The target is a response regulatory domain-containing protein from Massilia timonae, possibly a single domain of it.

Target sequence: MRALILLVEEDRLTRASICDMLKSLDYRVLGVSTFARALRLMLTNGIGFDALILSVKGGWDGDPAYAAEAKAAQPEIKVIIASSLADRGQNASLVDAYVPKPFILESVGEALIKVLRHTCRQG

Starting minibinder: NSPKKTKKEIVEIIDSMEDVLENPSKPVKDAIKKYRDAIKNGTSDKSDEELIKELKEVLHANVKGIKDQIDVLVELLLE

Co-folded model of the target and the binder:
Amino acid sequence: MRALILLVEEDRLTRASICDMLKSLDYRVLGVSTFARALRLMLTNGIGFDALILSVKGGWDGDPAYAAEAKAAQPEIKVIIASSLADRGQNASLVDAYVPKPFILESVGEALIKVLRHTCRQG
Amino acid sequence: NSPKKTKKEIVEIIDSMEDVLENPSKPVKDAIKKYRDAIKNGTSDKSDEELIKELKEVLHANVKGIKDQIDVLVELLLE
Repeated sequence: MRALILLVEEDRLTRASICDMLKSLDYRVLGVSTFARALRLMLTNGIGFDALILSVKGGWDGDPAYAAEAKAAQPEIKVIIASSLADRGQNASLVDAYVPKPFILESVGEALIKVLRHTCRQG
Repeated sequence: NSPKKTKKEIVEIIDSMEDVLENPSKPVKDAIKKYRDAIKNGTSDKSDEELIKELKEVLHANVKGIKDQIDVLVELLLE
């Protein structure tokens, strides 16, 4: 099965654009506007996500709380933070990759290949 | 292949459609609840698969701009 990506992006048009981008790379994608909605999806029995892309407004402050909640809900999920380059936490132990904004196909694709390498190689 | 989904899993995935649709209209909410309850309570003479396919068509008719996200959830339900 194609990998299933969960995207959190508050801006509706940006979210649609990224979803289209991910589909063009042959992923399945569900996009939501808030982490609260994403967490409810990650806690839904019967839905397994391969990766979470968390789009952070205004730069990531290094707080791993959302990554920790995601991995508590789905222990195998890969967490990608997408933000502007001004952040302090960098890739903490719970964050699997970082994608700088603005979103471009190559950057998103490379990050996903990197964090999902295990799944692709076993295919 | 993965094991078939339980009734509980099916109900939860259908309930999750409101998070994906984000502020769905009342007719859409009513449709989600109708099909979810029919599957949960076993009150329909249609199979769960038939009910899920009907829900898909109702949502496609009423939620134009995000058809693809509905289709992802329906694919998960029918796996």

Every structure and outcome here is a computer prediction, and none has been confirmed by experiment.

## Round 1: p.Glu18Gly

What does p.Glu18Gly do in the binder's first helix? Computed binding goes down sharply. Glu18 only grazes the target's Arg37, yet with glycine the binder can no longer be placed with confidence. So faint a contact hardly explains this, though flexible glycine may unsettle the helix. The starting design remains the baseline.

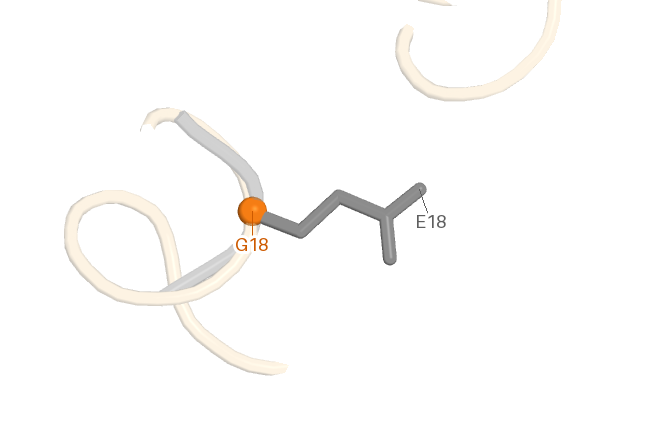
Close-up of p.Glu18Gly, with the old side chain in gray and the new in orange; target residues, blue in these views, are too distant to appear. In every panel, a dashed line is a polar contact in that particular model; the text follows the consensus of the predictions, so the two can differ.

## Round 2: p.Glu22Val

How does p.Glu22Val fare in the loop after that helix? It ranks far worse and is dropped. Glu22 lies against the target's Val32, Ser33 and Arg37, and hydrogen-bonds to Ser33, including its backbone. Valine makes no lasting contact, probably because it lacks both the reach and the carboxylate for this polar site.

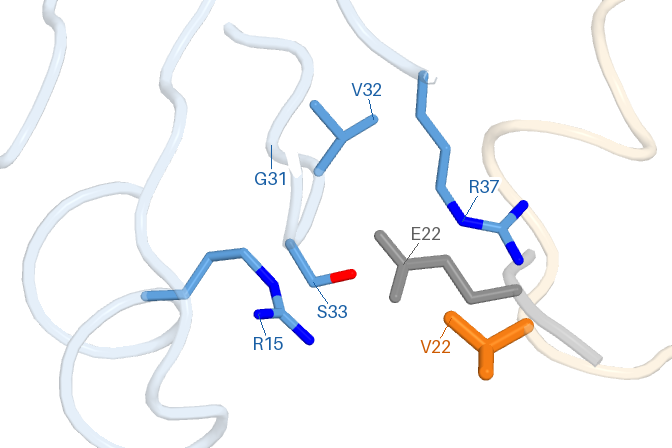
Position 22 in p.Glu22Val, with target Arg15, Gly31, Val32, Ser33 and Arg37.

## Round 3: p.Ser2Pro

Does p.Ser2Pro, near the binder's N-terminus, make a difference? Yes, predicted affinity is higher, and Pro2 joins the baseline. Neither serine nor proline holds a contact with the target. Elsewhere, the binder's Asp68 and Val72 pick up packing on target Lys23 and Arg28, while its Glu22 and Gln69 lose packing on target Val32 and Gly31. Proline may stiffen the terminal loop, but these mixed shifts offer no clear explanation.

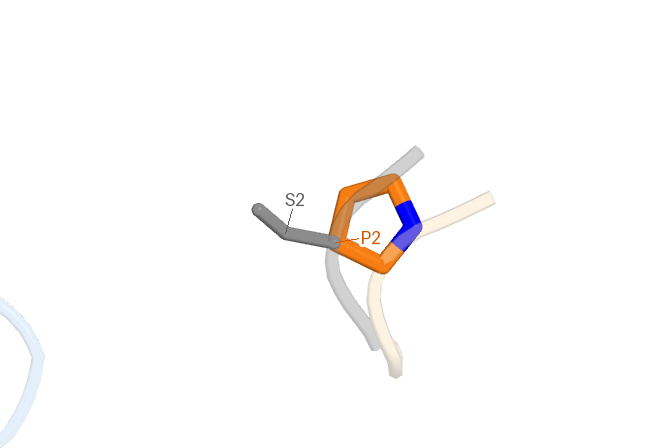
The p.Ser2Pro site, with no target residue near enough to draw.

## Round 4: p.Glu22Lys

What happens when p.Glu22Lys reverses a charge? The predicted loss is large, so Glu22 stays. In the current baseline, this glutamate forms salt bridges with the target's Arg15 and Arg37 as well as its hydrogen bonds to Ser33. The lysine variant has no reliable binding position, plausibly because it gives up those interactions and brings a positive charge toward the arginines.

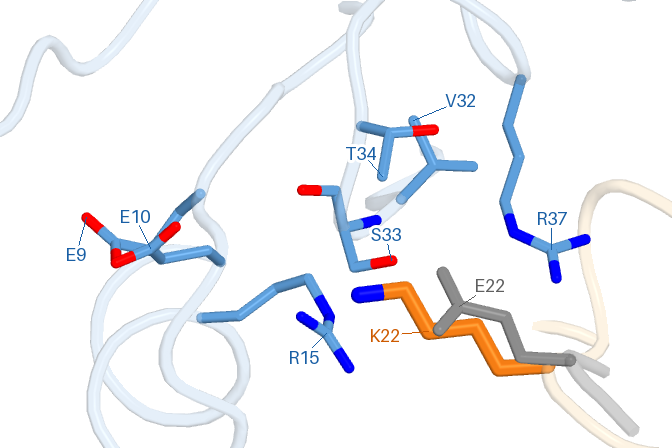
The p.Glu22Lys variant overlaid on the earlier pose, near target residues including Arg15, Ser33 and Arg37.

## Round 5: p.Ile13Tyr

How does the first helix take p.Ile13Tyr? Predicted affinity is much lower, and the baseline is unchanged. Ile13 nestles against Gly46 and Ile47 in a target loop, whereas tyrosine touches only Ile47. The binder's Glu9 also loses Gly46, and its Glu12 stops hydrogen-bonding to target Asn45. The bulky ring seems to disturb the fit along this whole loop.

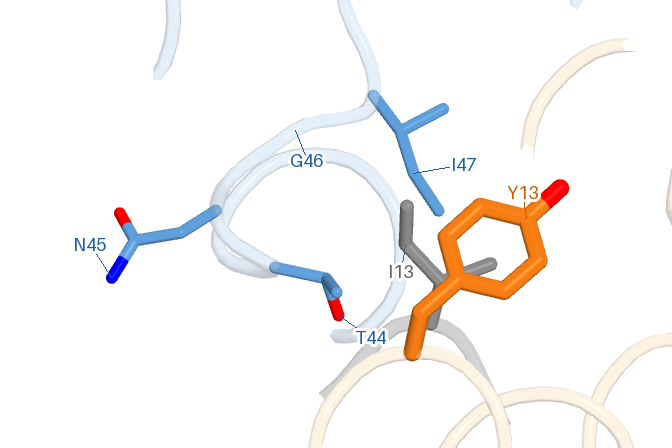
Close-up of p.Ile13Tyr beside target Thr44, Asn45, Gly46 and Ile47.

## Round 6: p.Ile66Lys

What comes of p.Ile66Lys, in the loop before the binder's fourth helix? Computed binding goes up, and Lys66 is carried forward alongside Pro2. Isoleucine has no stable target contact. Lysine hydrogen-bonds to the backbone of target Gly31, although it also sits near the like-charged Arg15.

The binder's Asp19 and Glu22 gain packing on target Leu41 and Val32, while its Leu76 and Glu79 lose touch with target Leu4 and Met1. The benefit could come from removing an unpartnered hydrophobic side chain as easily as from adding lysine.

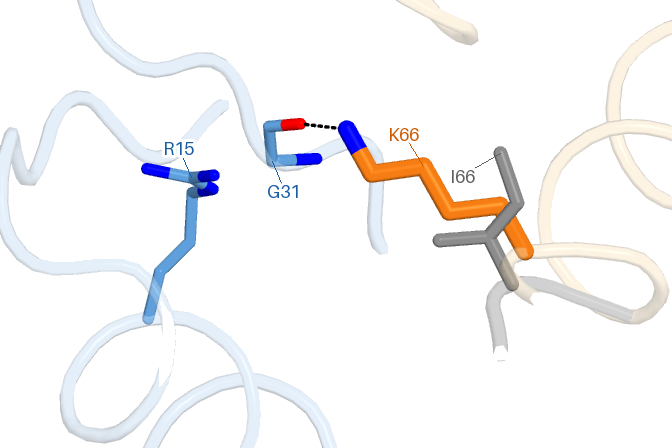
Position 66 in p.Ile66Lys, with target Arg15 and Gly31.

## Round 7: p.Gln69Asn

Does shortening an amide side chain with p.Gln69Asn matter? The design ranks about the same, and Gln69 is retained. From the fourth helix, either residue rests on the target's Leu30 and hydrogen-bonds to the backbone of Gly31. Some other contacts come and go, but the shorter amide apparently still reaches this target strand.

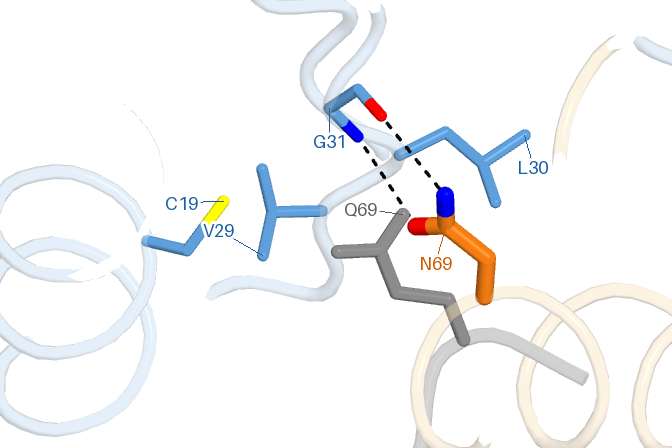
The p.Gln69Asn substitution, with target Cys19, Val29, Leu30 and Gly31.

## Round 8: p.Glu9Gln

What if p.Glu9Gln removes a charge from the first helix? Predicted affinity holds steady, as does the baseline. Glutamine lies against the target's Asn45 and Gly46 just as glutamate does. Neither partner is charged, so shape probably matters more here than the carboxylate.

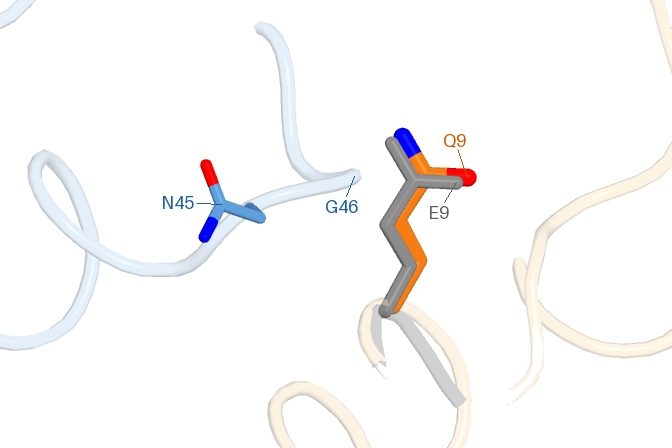
Close-up of p.Glu9Gln next to target Asn45 and Gly46.

## Round 9: p.Lys5Tyr

Where does p.Lys5Tyr, in the binder's opening loop, leave the design? It ranks worse and is set aside. Lys5 leans on the target's Gly46. Tyrosine keeps that contact and adds a hydrogen bond to the Gly46 backbone, but the binder's Glu9 loses its own packing there. Lysine's long, flexible chain may fit this spot in a way the new bond cannot make up for.

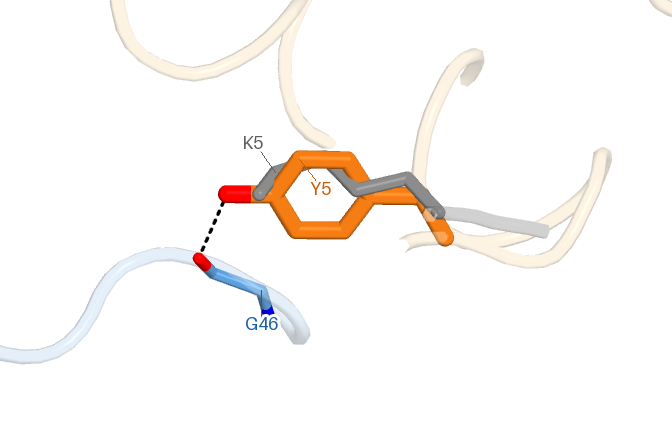
Position 5 in p.Lys5Tyr, with target Gly46.

## Round 10: p.Glu12Met

What is the effect of p.Glu12Met, a nonpolar swap in the first helix? Computed binding is essentially unchanged, so Glu12 remains. Glutamate touches the target's Asn45 and hydrogen-bonds to it, backbone included. Methionine gives up the hydrogen bonds and lies across Thr44 and Asn45. Either the broader packing compensates, or those bonds contribute little.

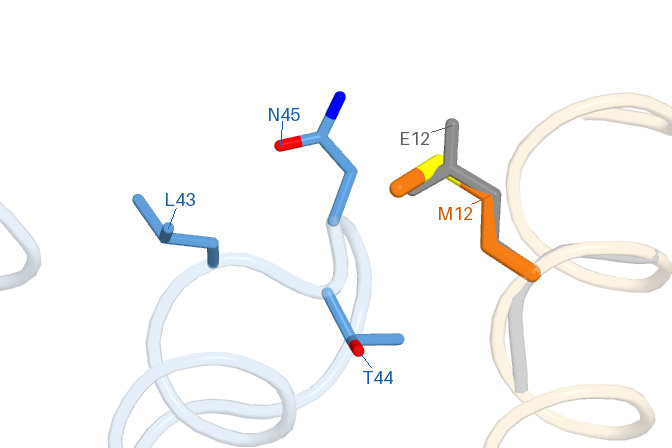
The p.Glu12Met substitution beside target Leu43, Thr44 and Asn45.

## Round 11: p.Lys66Gly

What happens when p.Lys66Gly strips away a side chain? There is no clear predicted gain or loss, and Lys66 stays. The hydrogen bond to target Gly31 disappears, along with the closeness to positively charged Arg15. The binder's Glu22 moves its salt bridge from target Arg37 to Arg15. Lysine's favorable and unfavorable contacts may simply cancel.

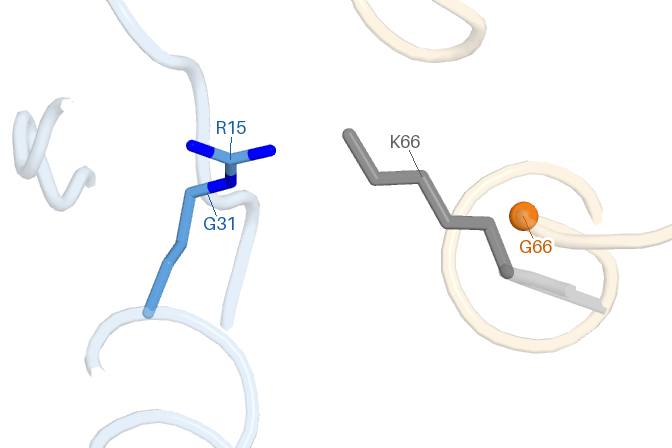
Close-up of p.Lys66Gly, with target Arg15 and Gly31.

## Round 12: p.Lys5Asn

How does p.Lys5Asn compare with the baseline? Computed binding falls steeply, and the substitution is discarded. The binder adopts a different pose, in which Asn5 hydrogen-bonds to the target's Arg37 instead of resting on Gly46. Together with the tyrosine result, this suggests that lysine's length or charge matters, although its modest contact does not explain so large a change.

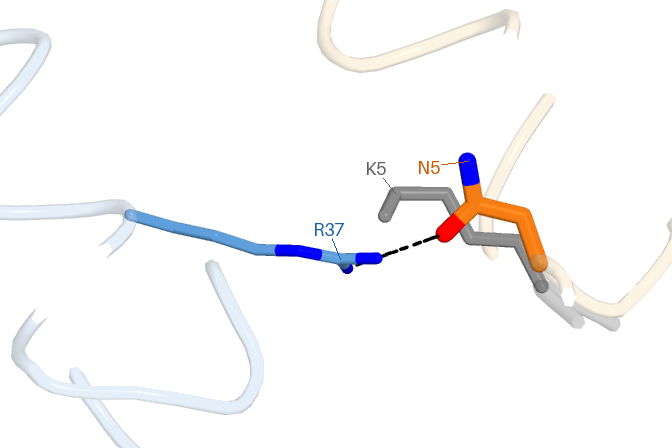
The p.Lys5Asn variant near target Arg37, with the old binder overlaid on the new pose.

## Round 13: p.Lys66Ser

And what of p.Lys66Ser, which puts a small polar residue in the loop? It ranks level with the baseline, which keeps Lys66. Serine makes no persistent target contact, and the binder's Glu22 again trades target Arg37 for Arg15. Since glycine and serine both match lysine without its bond to target Gly31, the predicted gain in round 6 more likely reflects the removal of isoleucine.

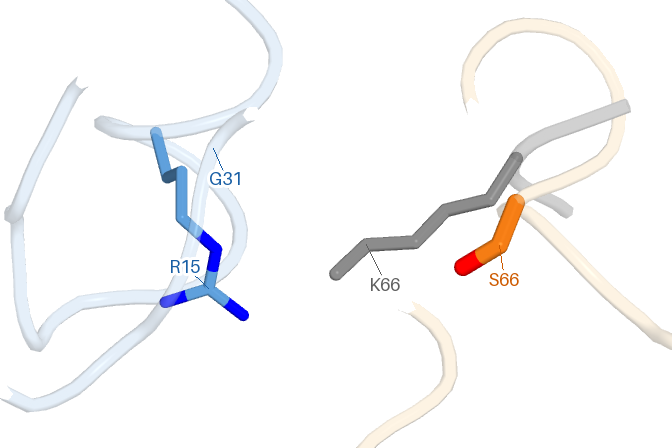
Position 66 in p.Lys66Ser, with target Arg15 and Gly31.

## Round 14: p.Glu22Tyr

How does an aromatic residue fare in p.Glu22Tyr? Predicted affinity is far lower, leaving Glu22 in place. Tyrosine lies against the target's Arg37, but the salt bridge and the hydrogen bonds to Ser33 are gone. The binder's Asp19 also loses packing on target Arg40 and Leu41. A hydroxyl on a rigid ring appears to be no substitute for the carboxylate.

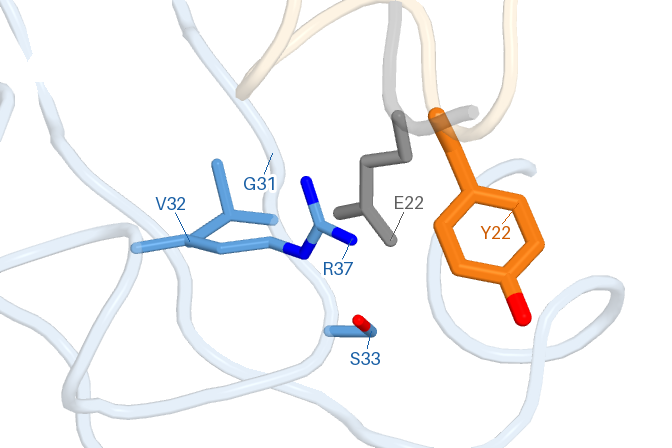
The p.Glu22Tyr substitution, with target Gly31, Val32, Ser33 and Arg37.

## Round 15: p.Asp68Glu

Does lengthening an acid in the fourth helix with p.Asp68Glu change anything? Computed binding hardly moves, and Asp68 is kept. Both residues form a salt bridge with the target's Lys23, while glutamate also approaches the negatively charged target Asp20. The charge pair seems to tolerate either length, with no advantage from extra reach.

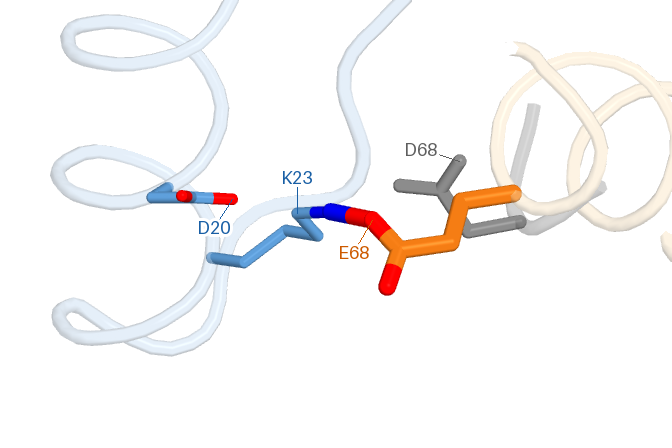
Close-up of p.Asp68Glu, with target Asp20 and Lys23.

## Round 16: p.Val72Ile

What does an extra carbon do in p.Val72Ile, also in the fourth helix? Predicted affinity is much the same, and the baseline stands. Valine sits on the target's Arg28 and Leu30, and isoleucine extends this to Val29. However, the binder's Leu73 loses contact with target Leu30, and its Glu79 loses a salt bridge to target Arg28. The added packing may be offset by what these neighbors give up.

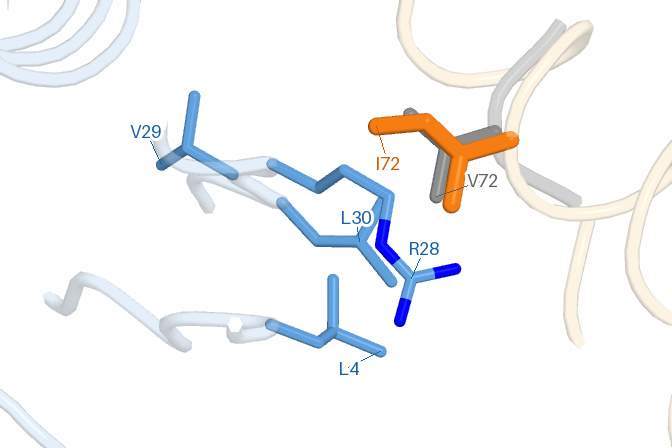
Position 72 in p.Val72Ile, with target Leu4, Arg28, Val29 and Leu30.

## Round 17: p.Glu22Ile

What follows from p.Glu22Ile? The design ranks far worse, and Glu22 is retained. The pose shifts, leaving isoleucine against the target's Arg12, without glutamate's bonds to Ser33 and Arg37. The binder's Glu9 and Glu12 also lose their respective packing on target Gly46 and hydrogen bonds to target Asn45. As with valine, lysine and tyrosine, the likely cause is the loss of a carboxylate that anchors the binder.

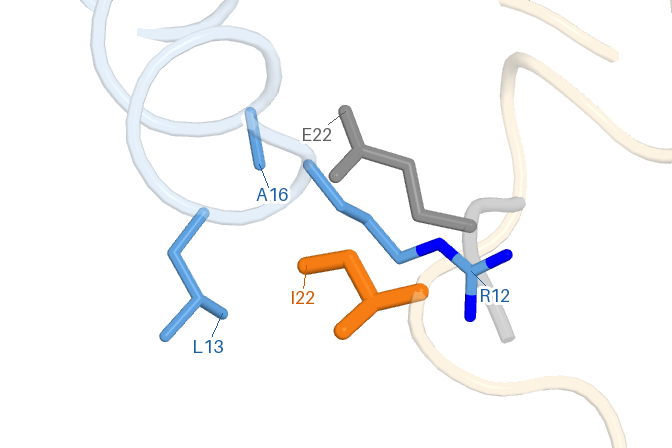
The p.Glu22Ile variant near target Arg12, Leu13 and Ala16, with the old binder overlaid on the new pose.

## What the predictions favor

The best design carries p.Ser2Pro and p.Ile66Lys. It ranks far better than the start, and its interface is predicted with confidence.

Final sequence: NPPKKTKKEIVEIIDSMEDVLENPSKPVKDAIKKYRDAIKNGTSDKSDEELIKELKEVLHANVKGKKDQIDVLVELLLE

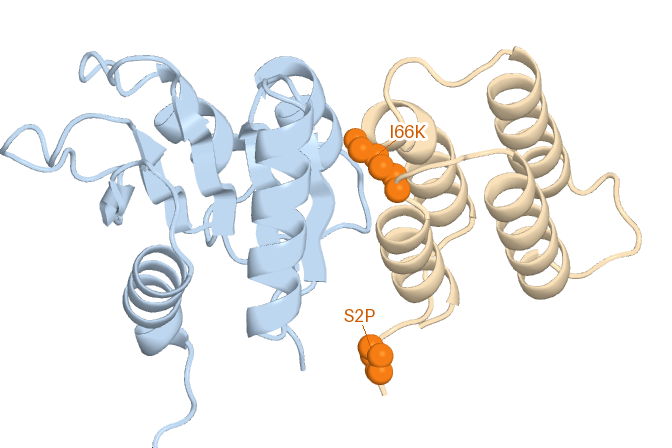
The final complex, with the target in pale blue, the binder in pale orange and the side chains of Pro2 and Lys66 as orange spheres.

Above all, the predictions favor glutamate at binder position 22, facing the target's Ser33 and Arg37. Along the target's loop from Asn45 to Ile47, they favor the binder's compact, hydrophobic Ile13 and long, flexible Lys5, while positions 9 and 12 accept uncharged residues of similar size.

Around the target's Leu30 and Gly31, either amide suits binder position 69, and valine or isoleucine suits 72. Either acid at 68 pairs with target Lys23. Proline is preferred to serine at binder position 2, and lysine, glycine or serine to isoleucine at 66.

Other modelled contacts go untested by substitution. The binder's Asp19 pairs with target Arg37 and Arg40, and its Glu79 with target Arg28, while its Val20, Leu73 and Leu76 cover the hydrophobic target residues Leu30, Leu41 and Ile47.

The choices predicted to weaken binding, and so best avoided, are nonpolar, aromatic or positive residues at binder position 22, tyrosine at 13, tyrosine or asparagine at 5, and glycine at 18.